Student: A methionine on one of the target's helices, surrounded by other oily side chains, meets a phenylalanine from a 70-residue minibinder. The target is the HTH-type transcriptional regulator/antitoxin HipB from Actinomycetes.

Target sequence: MPTIKARKASDLASIVRAVREESGLSQTELAERIGLSREYVVNLETGQPTLYARRLFRIMHELGITVSLEYQDSARDDDGVTASNKRT

Starting binder: SEEEREAEEERLATEFVNDAKILIKLARAGGAERITVVHKKDIPDSLIAAVAEKLAKLDAGVPIVVRRAQ

Co-folded model of the target and the binder:
């Protein structure tokens, strides 16, 4: 199972990208789903953390907290299809 | 004082949980099956209890587990 750890504000960019790629969402679709503007999502993905993101990771560092997001990566990718094509 | 310490722990727990909502929203949007919050051994149990209580109130749509680091 893939696990994504959030330890510092730059990790948000990686998290946003991973969420979009695994879910097949555009930036607009992700923004709608989380109730934020598309511009906010773009800023997160390009490494421009908000004041809230910086404050969050400062607090996490001081408390010694790490947050992990655990995804079930592939109940579907594992259909046993020879995903490649045939080469054997 | 005790009252001041309780107020500070409440403030810290509130700040963390409010700021963590972006991570919770991203987890939910991405279909995460669990969020795990791991905390250091040496933080006060009362502070962690306040954090856990506030996380439980969020209607996060994703199970959140709070664990102590080894």
């Amino acid at each position: 199972m893939p696990t994504i750890k959030a330890r510092k504000a730059s990790d948000l960019a990686s998290i946003v990208r991973a969420v979009r790629e695994e879910s097949g969402l555009s930036q607009t679709e992700l923004a709608e789903r989380i109730g934020l503007s598309r511009e906010y999502v773009v800023n997160l993905e390009t490494g421009q953390p908000t004041l809230y993101a910086r404050r969050l990771f400062r607090i996490m560092h001081e408390l010694g907290i790490t947050v992990s997001l655990e995804y079930q990566d592939s109940a579907r990718d594992d259909d046993g299809v020879t995903a490649s094509n045939k080469r054997t | 004082s005790e009252e001041e310490r309780e107020a500070e722990e409440e403030r810290l727990a509130t700040e963390f949980v409010n700021d963590a909502k972006i991570l919770i929203k991203l987890a939910r949007a991405g279909g995460a099956e669990r969020i795990t919050v791991v905390h250091k051994k040496d933080i006060p149990d009362s502070l962690i209890a306040a954090v856990a209580e506030k996380l439980a109130k969020l209607d996060a749509g994703v199970p959140i587990v709070v664990r102590r680091a080894q």

Tutor: The binder's first helix lies against that hydrophobic surface, while its strand pairs with the target's. All structures and outcomes here are computed predictions, so real binding may differ. Each variant is compared with the baseline, the best design so far. Swapped residues are the binder's, and the partners they contact are the target's.

Student: Is F16I with A27S likely to gain or lose affinity? F16 nestles among L56, M60, I65 and V67, and A27 touches L69.

Tutor: Likely to lose a great deal. No reliable complex emerges. A smaller side chain at 16 or a hydroxyl beside target L69 could be responsible.

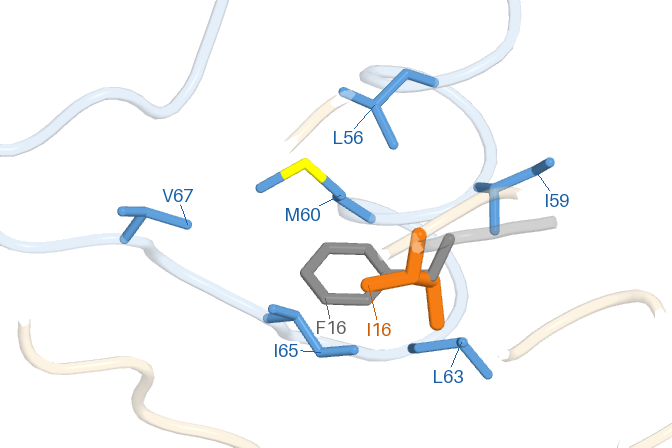
F16I among target L56, M60, I65 and V67, with the old side chain gray, the new orange and target residues blue. These views use one predicted model apiece and draw its polar contacts as dashes; the text goes by what most predictions agree on, which may be fewer bonds.

Student: Up, down or flat after D19A and E33A? D19 salt-bridges R55 and touches L56; E33 pairs backbones with E70 and touches Q72.

Tutor: Predicted flat. A19 keeps L56 and A33 keeps the backbone bond, suggesting that both charges are dispensable.

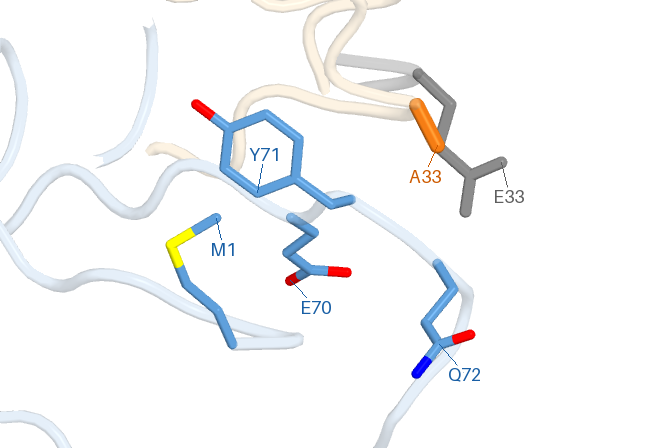
E33A beside target E70, Y71 and Q72.

Student: If built, would V38Y beat the baseline? V38 makes a backbone hydrogen bond to T66.

Tutor: Probably not; they're modelled as about even. Tyrosine adds contact with S68, but the retained backbone bond may be what matters.

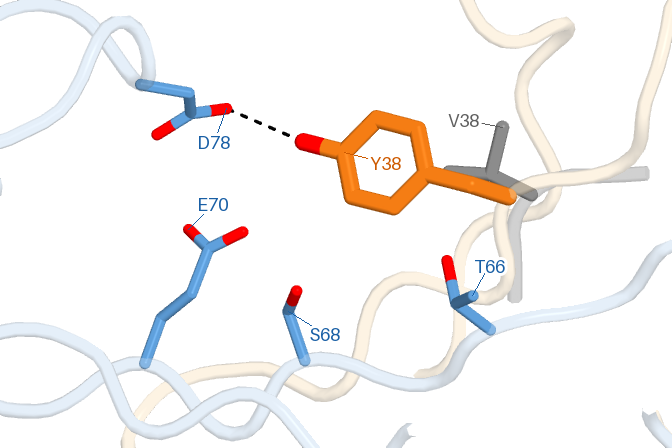
V38Y near target T66 and S68.

Student: Before I order E15Q with A27I, does it hurt binding? E15 rests on I59, and A27 on L69.

Tutor: Yes, predicted binding suffers badly. Both contacts persist and Q15 adds R55, but binder I22, L26 and I35 lose target L44, I15 and L69, respectively. Extra bulk at 27 may disturb nearby packing, though neither swap is isolated.

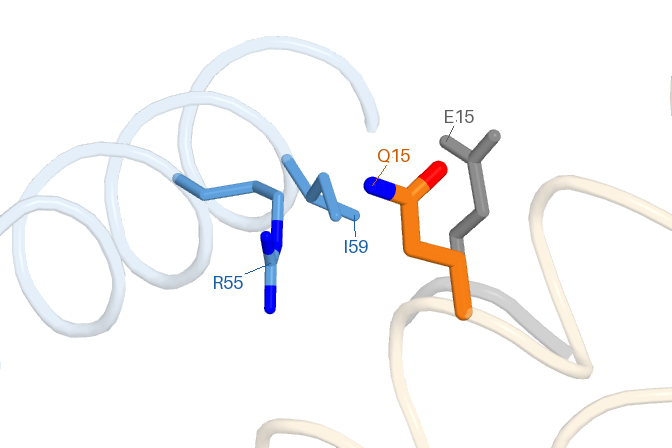
E15Q beside target R55 and I59.

Student: How does D19W, K25F, L26M and I43F rank? D19 meets R55 and L56, K25 meets I34, L26 meets I15, V16 and L30, and I43 meets L63.

Tutor: Far below the baseline in the prediction. The binder shifts: W19 reaches A6, L12 and F57, F25 spreads toward V19 and L25, M26 trades L30 for L69, and F43 adds I65. Binder L23 loses A6 and L56, so the larger groups may displace a better fit.

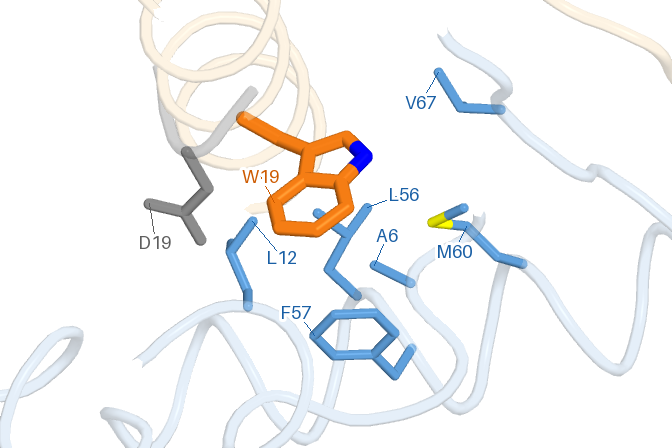
D19W near target A6, L12, L56 and F57, with the old binder laid onto the new pose.

Student: Should L23R gain or lose affinity? L23 sits against A6, L12, L56 and V67.

Tutor: It's expected to lose heavily, with no convincing placement on the target. Burying a charge among those nonpolar groups is probably too costly.

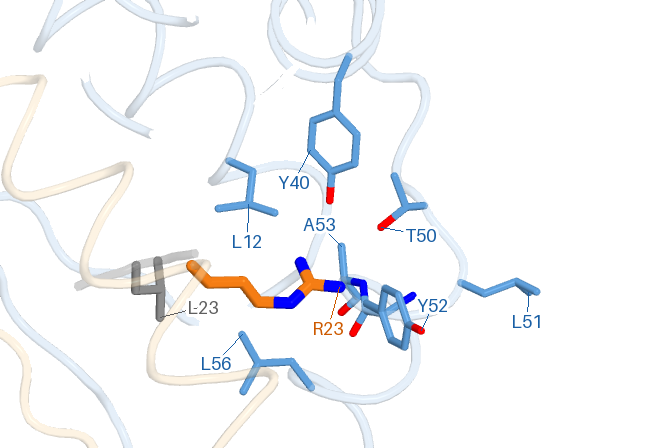
L23R laid onto the baseline pose, near target L12, Y52 and L56.

Student: Which way does binding go with L26K? The leucine contacts I15, V16 and L30.

Tutor: Sharply down, as computed, and the binding mode becomes uncertain. This greasy patch presumably cannot compensate for stripping water from lysine's charge.

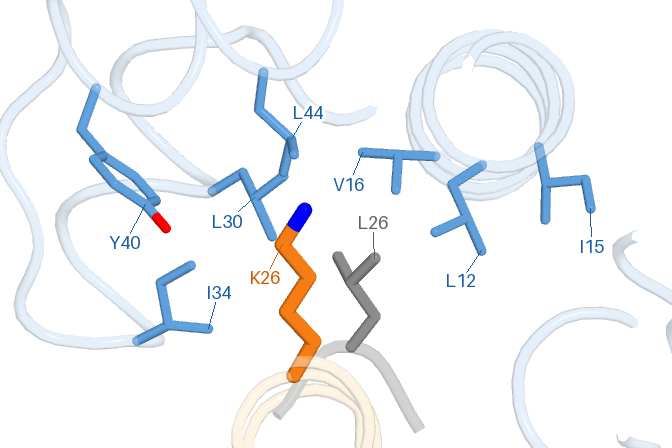
L26K among target I15, V16 and L30.

Student: Would F16I, L23M, A32V and T36W together beat the baseline? F16 and L23 occupy their hydrophobic patches, A32 touches Y71, and T36 hydrogen-bonds to S68 and E70.

Tutor: Probably not; they're predicted to fall far short, without a dependable complex. F16I appears in an earlier poor variant too, but never alone, so blame stays unassigned.

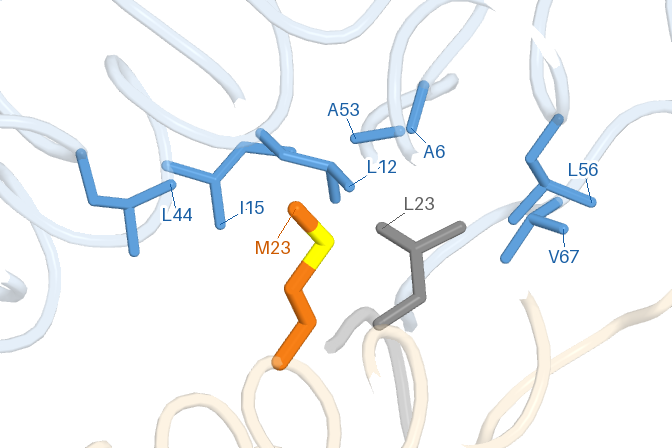
L23M near target A6, L12, L56 and V67.

Student: Is there harm in ordering I22P, A29I, V38I and H39Y? I22 touches L44, A29 touches R33, V38 bonds to T66, and H39 only grazes G64 and I65.

Tutor: No, predicted binding improves, and this becomes the baseline. P22 meets L36 and Y52, I29 adds V19, and binder L26 gains V19 and I34. Contacts at 38 and 39 are unchanged. Better helix packing is a plausible reason, though no single swap can take credit.

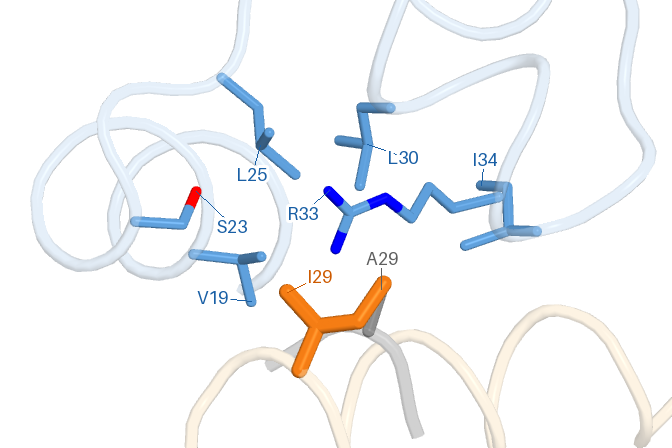
A29I near target V19, L30 and R33.

Student: Where does A49S rank? A49, on the second helix, has no lasting target contact.

Tutor: About level with the baseline in the model. Serine makes none either, which probably explains it.

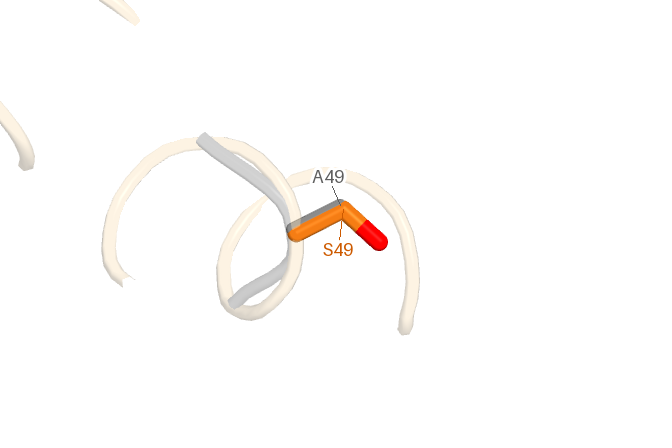
A49S, with no target residue close enough to draw.

Student: Gain or loss for F16Y? The ring now sits among I59, M60, L63, I65 and V67.

Tutor: A large predicted loss, with no trustworthy pose. Only a hydroxyl is added, so the pocket seems to lack room or a polar partner for it.

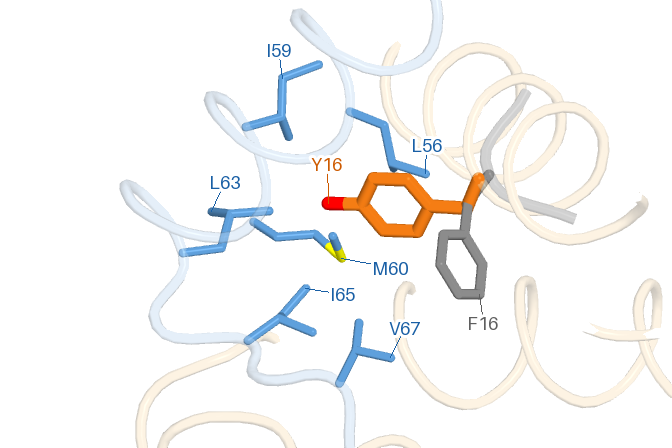
F16Y among target I59, M60, L63, I65 and V67.

Student: Up, down or flat for D19Q, I29E, I38T and K40D? D19 salt-bridges R55, touches L56 and has a backbone hydrogen bond with Y52. I29 touches V19 and R33, while I38 and K40 pair backbones with T66 and G64.

Tutor: Computed as flat. Q19 loses the salt bridge but adds I59, while E29 loses V19 but salt-bridges R33. The backbone bonds survive, and the trades may cancel.

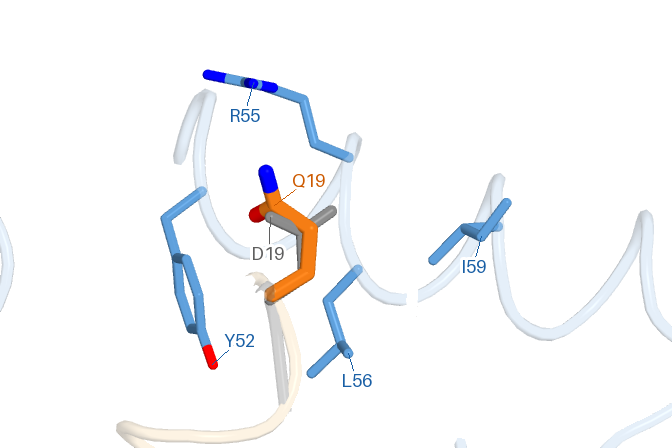
D19Q beside target Y52, R55, L56 and I59.

Student: Would I35V with T36V outdo the baseline? I35 touches L69; T36 pairs backbones with S68 and hydrogen-bonds to E70.

Tutor: Most likely yes, by the prediction, and both carry forward. V35 keeps L69, and V36 keeps the backbone bond while now resting against E70. The contacts don't clearly explain the gain; valine's preference for strands might contribute.

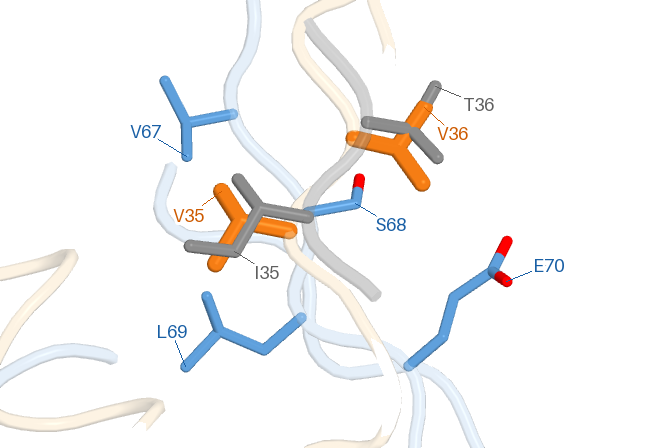
T36V and I35V opposite target S68, L69 and E70.

Student: Before ordering L23I, G30W, E33F and V35S, should I expect damage? L23 contacts A6 and V67, G30 skims V19 and Y71, E33 bonds to E70, and V35 touches L69.

Tutor: Yes, modelled binding suffers severely, and the binder cannot be placed reliably. Altered shape at 23, crowding at 30 or polarity at 35 could each contribute.

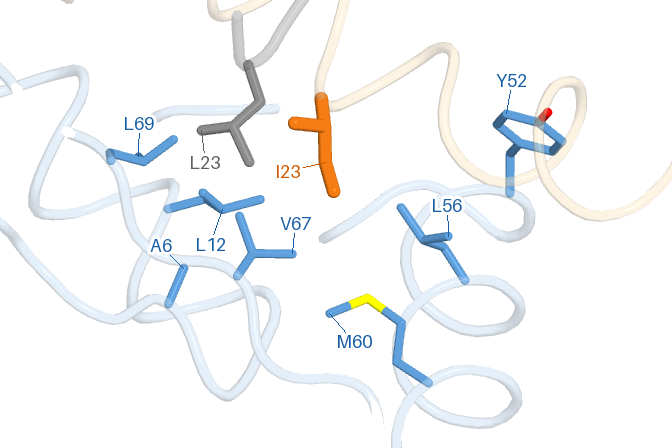
L23I near target A6, V67 and L69.

Student: How should E15Y with F16Y rank? E15 salt-bridges R58 and touches I59, and F16 fills the pocket at M60.

Tutor: Far below the baseline, as predicted, with no clear binding mode. F16Y is damaging alone, so this says little about E15Y.

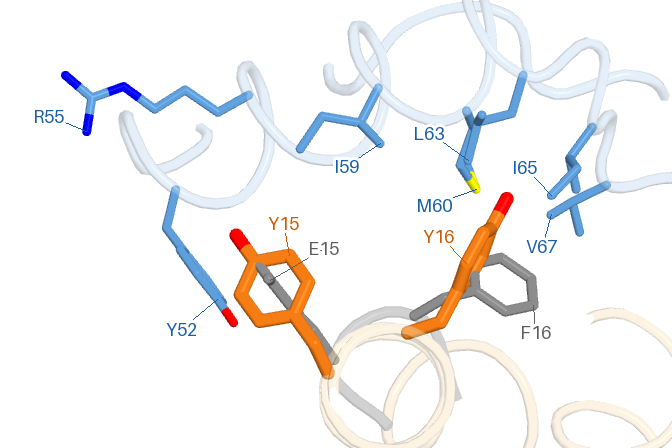
F16Y and E15Y near target R55, I59, M60 and L63.

Student: Is D19L likely to gain or lose affinity? D19 currently has the Y52 backbone bond and touches L56.

Tutor: It's predicted to gain, and joins the baseline. Leucine keeps that bond and lies against Y52, R55, L56 and I59. Variants containing alanine or glutamine here come out level, albeit alongside other swaps, so the benefit may need both size and hydrophobicity.

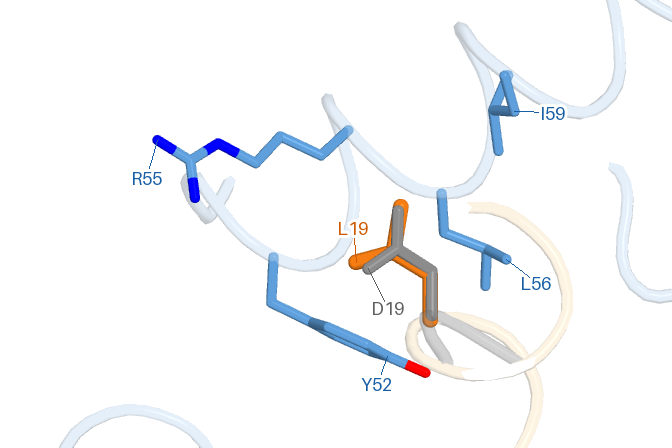
D19L beside target Y52, R55, L56 and I59.

Student: Does binding rise, fall or hold with L23S and L26R? L23 touches A6, V67 and L69; L26 touches I15, V16, V19, L30 and I34.

Tutor: It's expected to fall steeply, and no credible complex forms. As with the single charged swaps, these patches appear to reject polar groups.

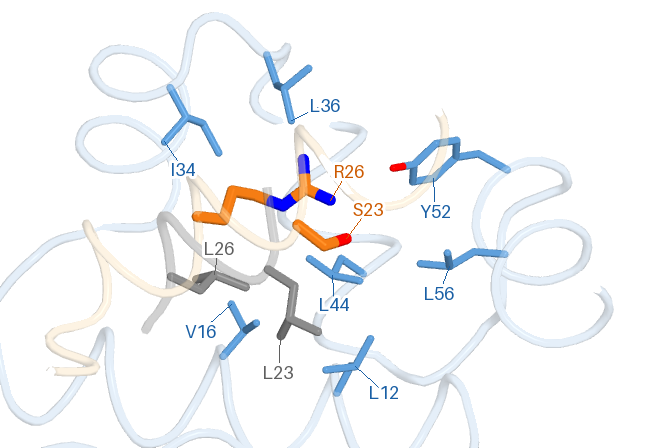
L26R and L23S near target L12, V16, I34 and L56.

Student: Would a variant with L12V, I29D, V37L and I43W win? Binder L12 touches L63, I29 meets V19 and R33, V37 brushes the target's strand, and I43 touches I65.

Tutor: Probably not; it's computed to fall far short, with its position unresolved. Tryptophan might crowd the interface or aspartate weaken the helix, but the cause is unclear.

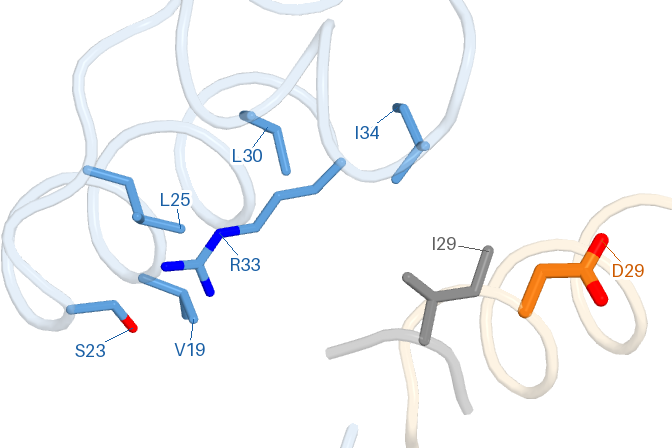
I29D near target V19, L30 and R33.

Student: If I order I38T with Y39H, does binding suffer? I38 pairs backbones with T66, and Y39 hardly reaches G64 and I65.

Tutor: No, the prediction is essentially neutral. Those contacts stay the same, probably because they depend little on the side chains.

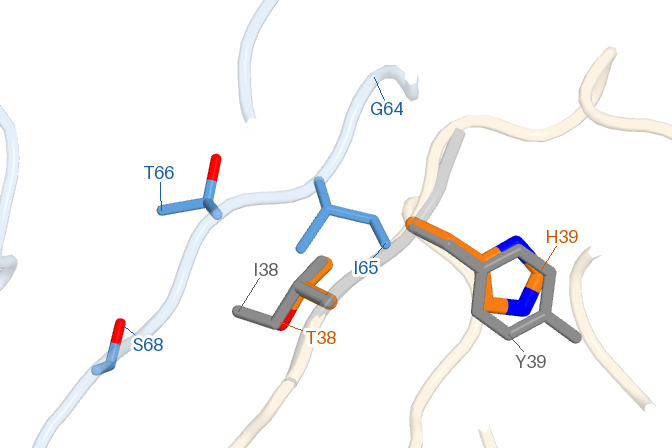
I38T and Y39H beside target G64, I65 and T66.

Student: Which design comes out best, and what does this target want?

Tutor: The best carries D19L, I22P, A29I, I35V, T36V, V38I and H39Y. It is predicted to bind far better than the start, with a confidently modelled interface.

Its sequence: SEEEREAEEERLATEFVNLAKPLIKLARIGGAERVVVIYKKDIPDSLIAAVAEKLAKLDAGVPIVVRRAQ

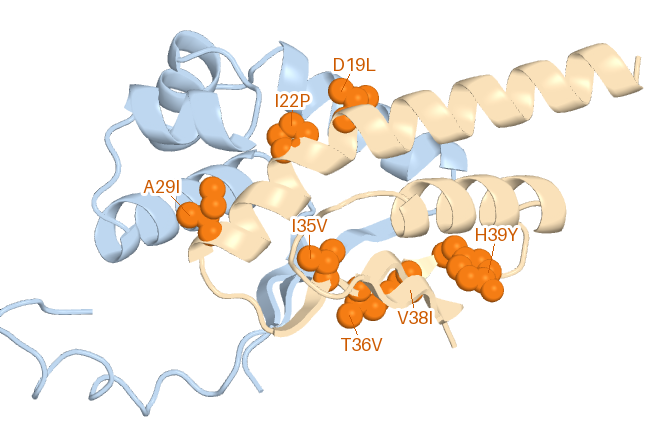
The whole final complex, with the target pale blue, the binder pale orange and side chains that differ from the start as orange spheres.

Tutor: The predictions favor a closely fitting hydrophobic helix face: phenylalanine at binder 16 beside target M60, leucine at 23 against A6 and V67, and leucine at 26 against I15, V16 and L30. Leucine at 19 adds packing around Y52 and I59. Proline at 22, isoleucine at 29 and valines at 35 and 36 are supported only as parts of combinations.

They also favor a strand paired with target G64, T66, S68 and E70, where the backbone seems to do most of the work and binder positions 38 and 39 tolerate variety. They argue against a hydroxyl on the ring at 16 and positive charge at 23 or 26, and, less certainly, against replacing the small alanine at 27 or adding several bulky groups at once.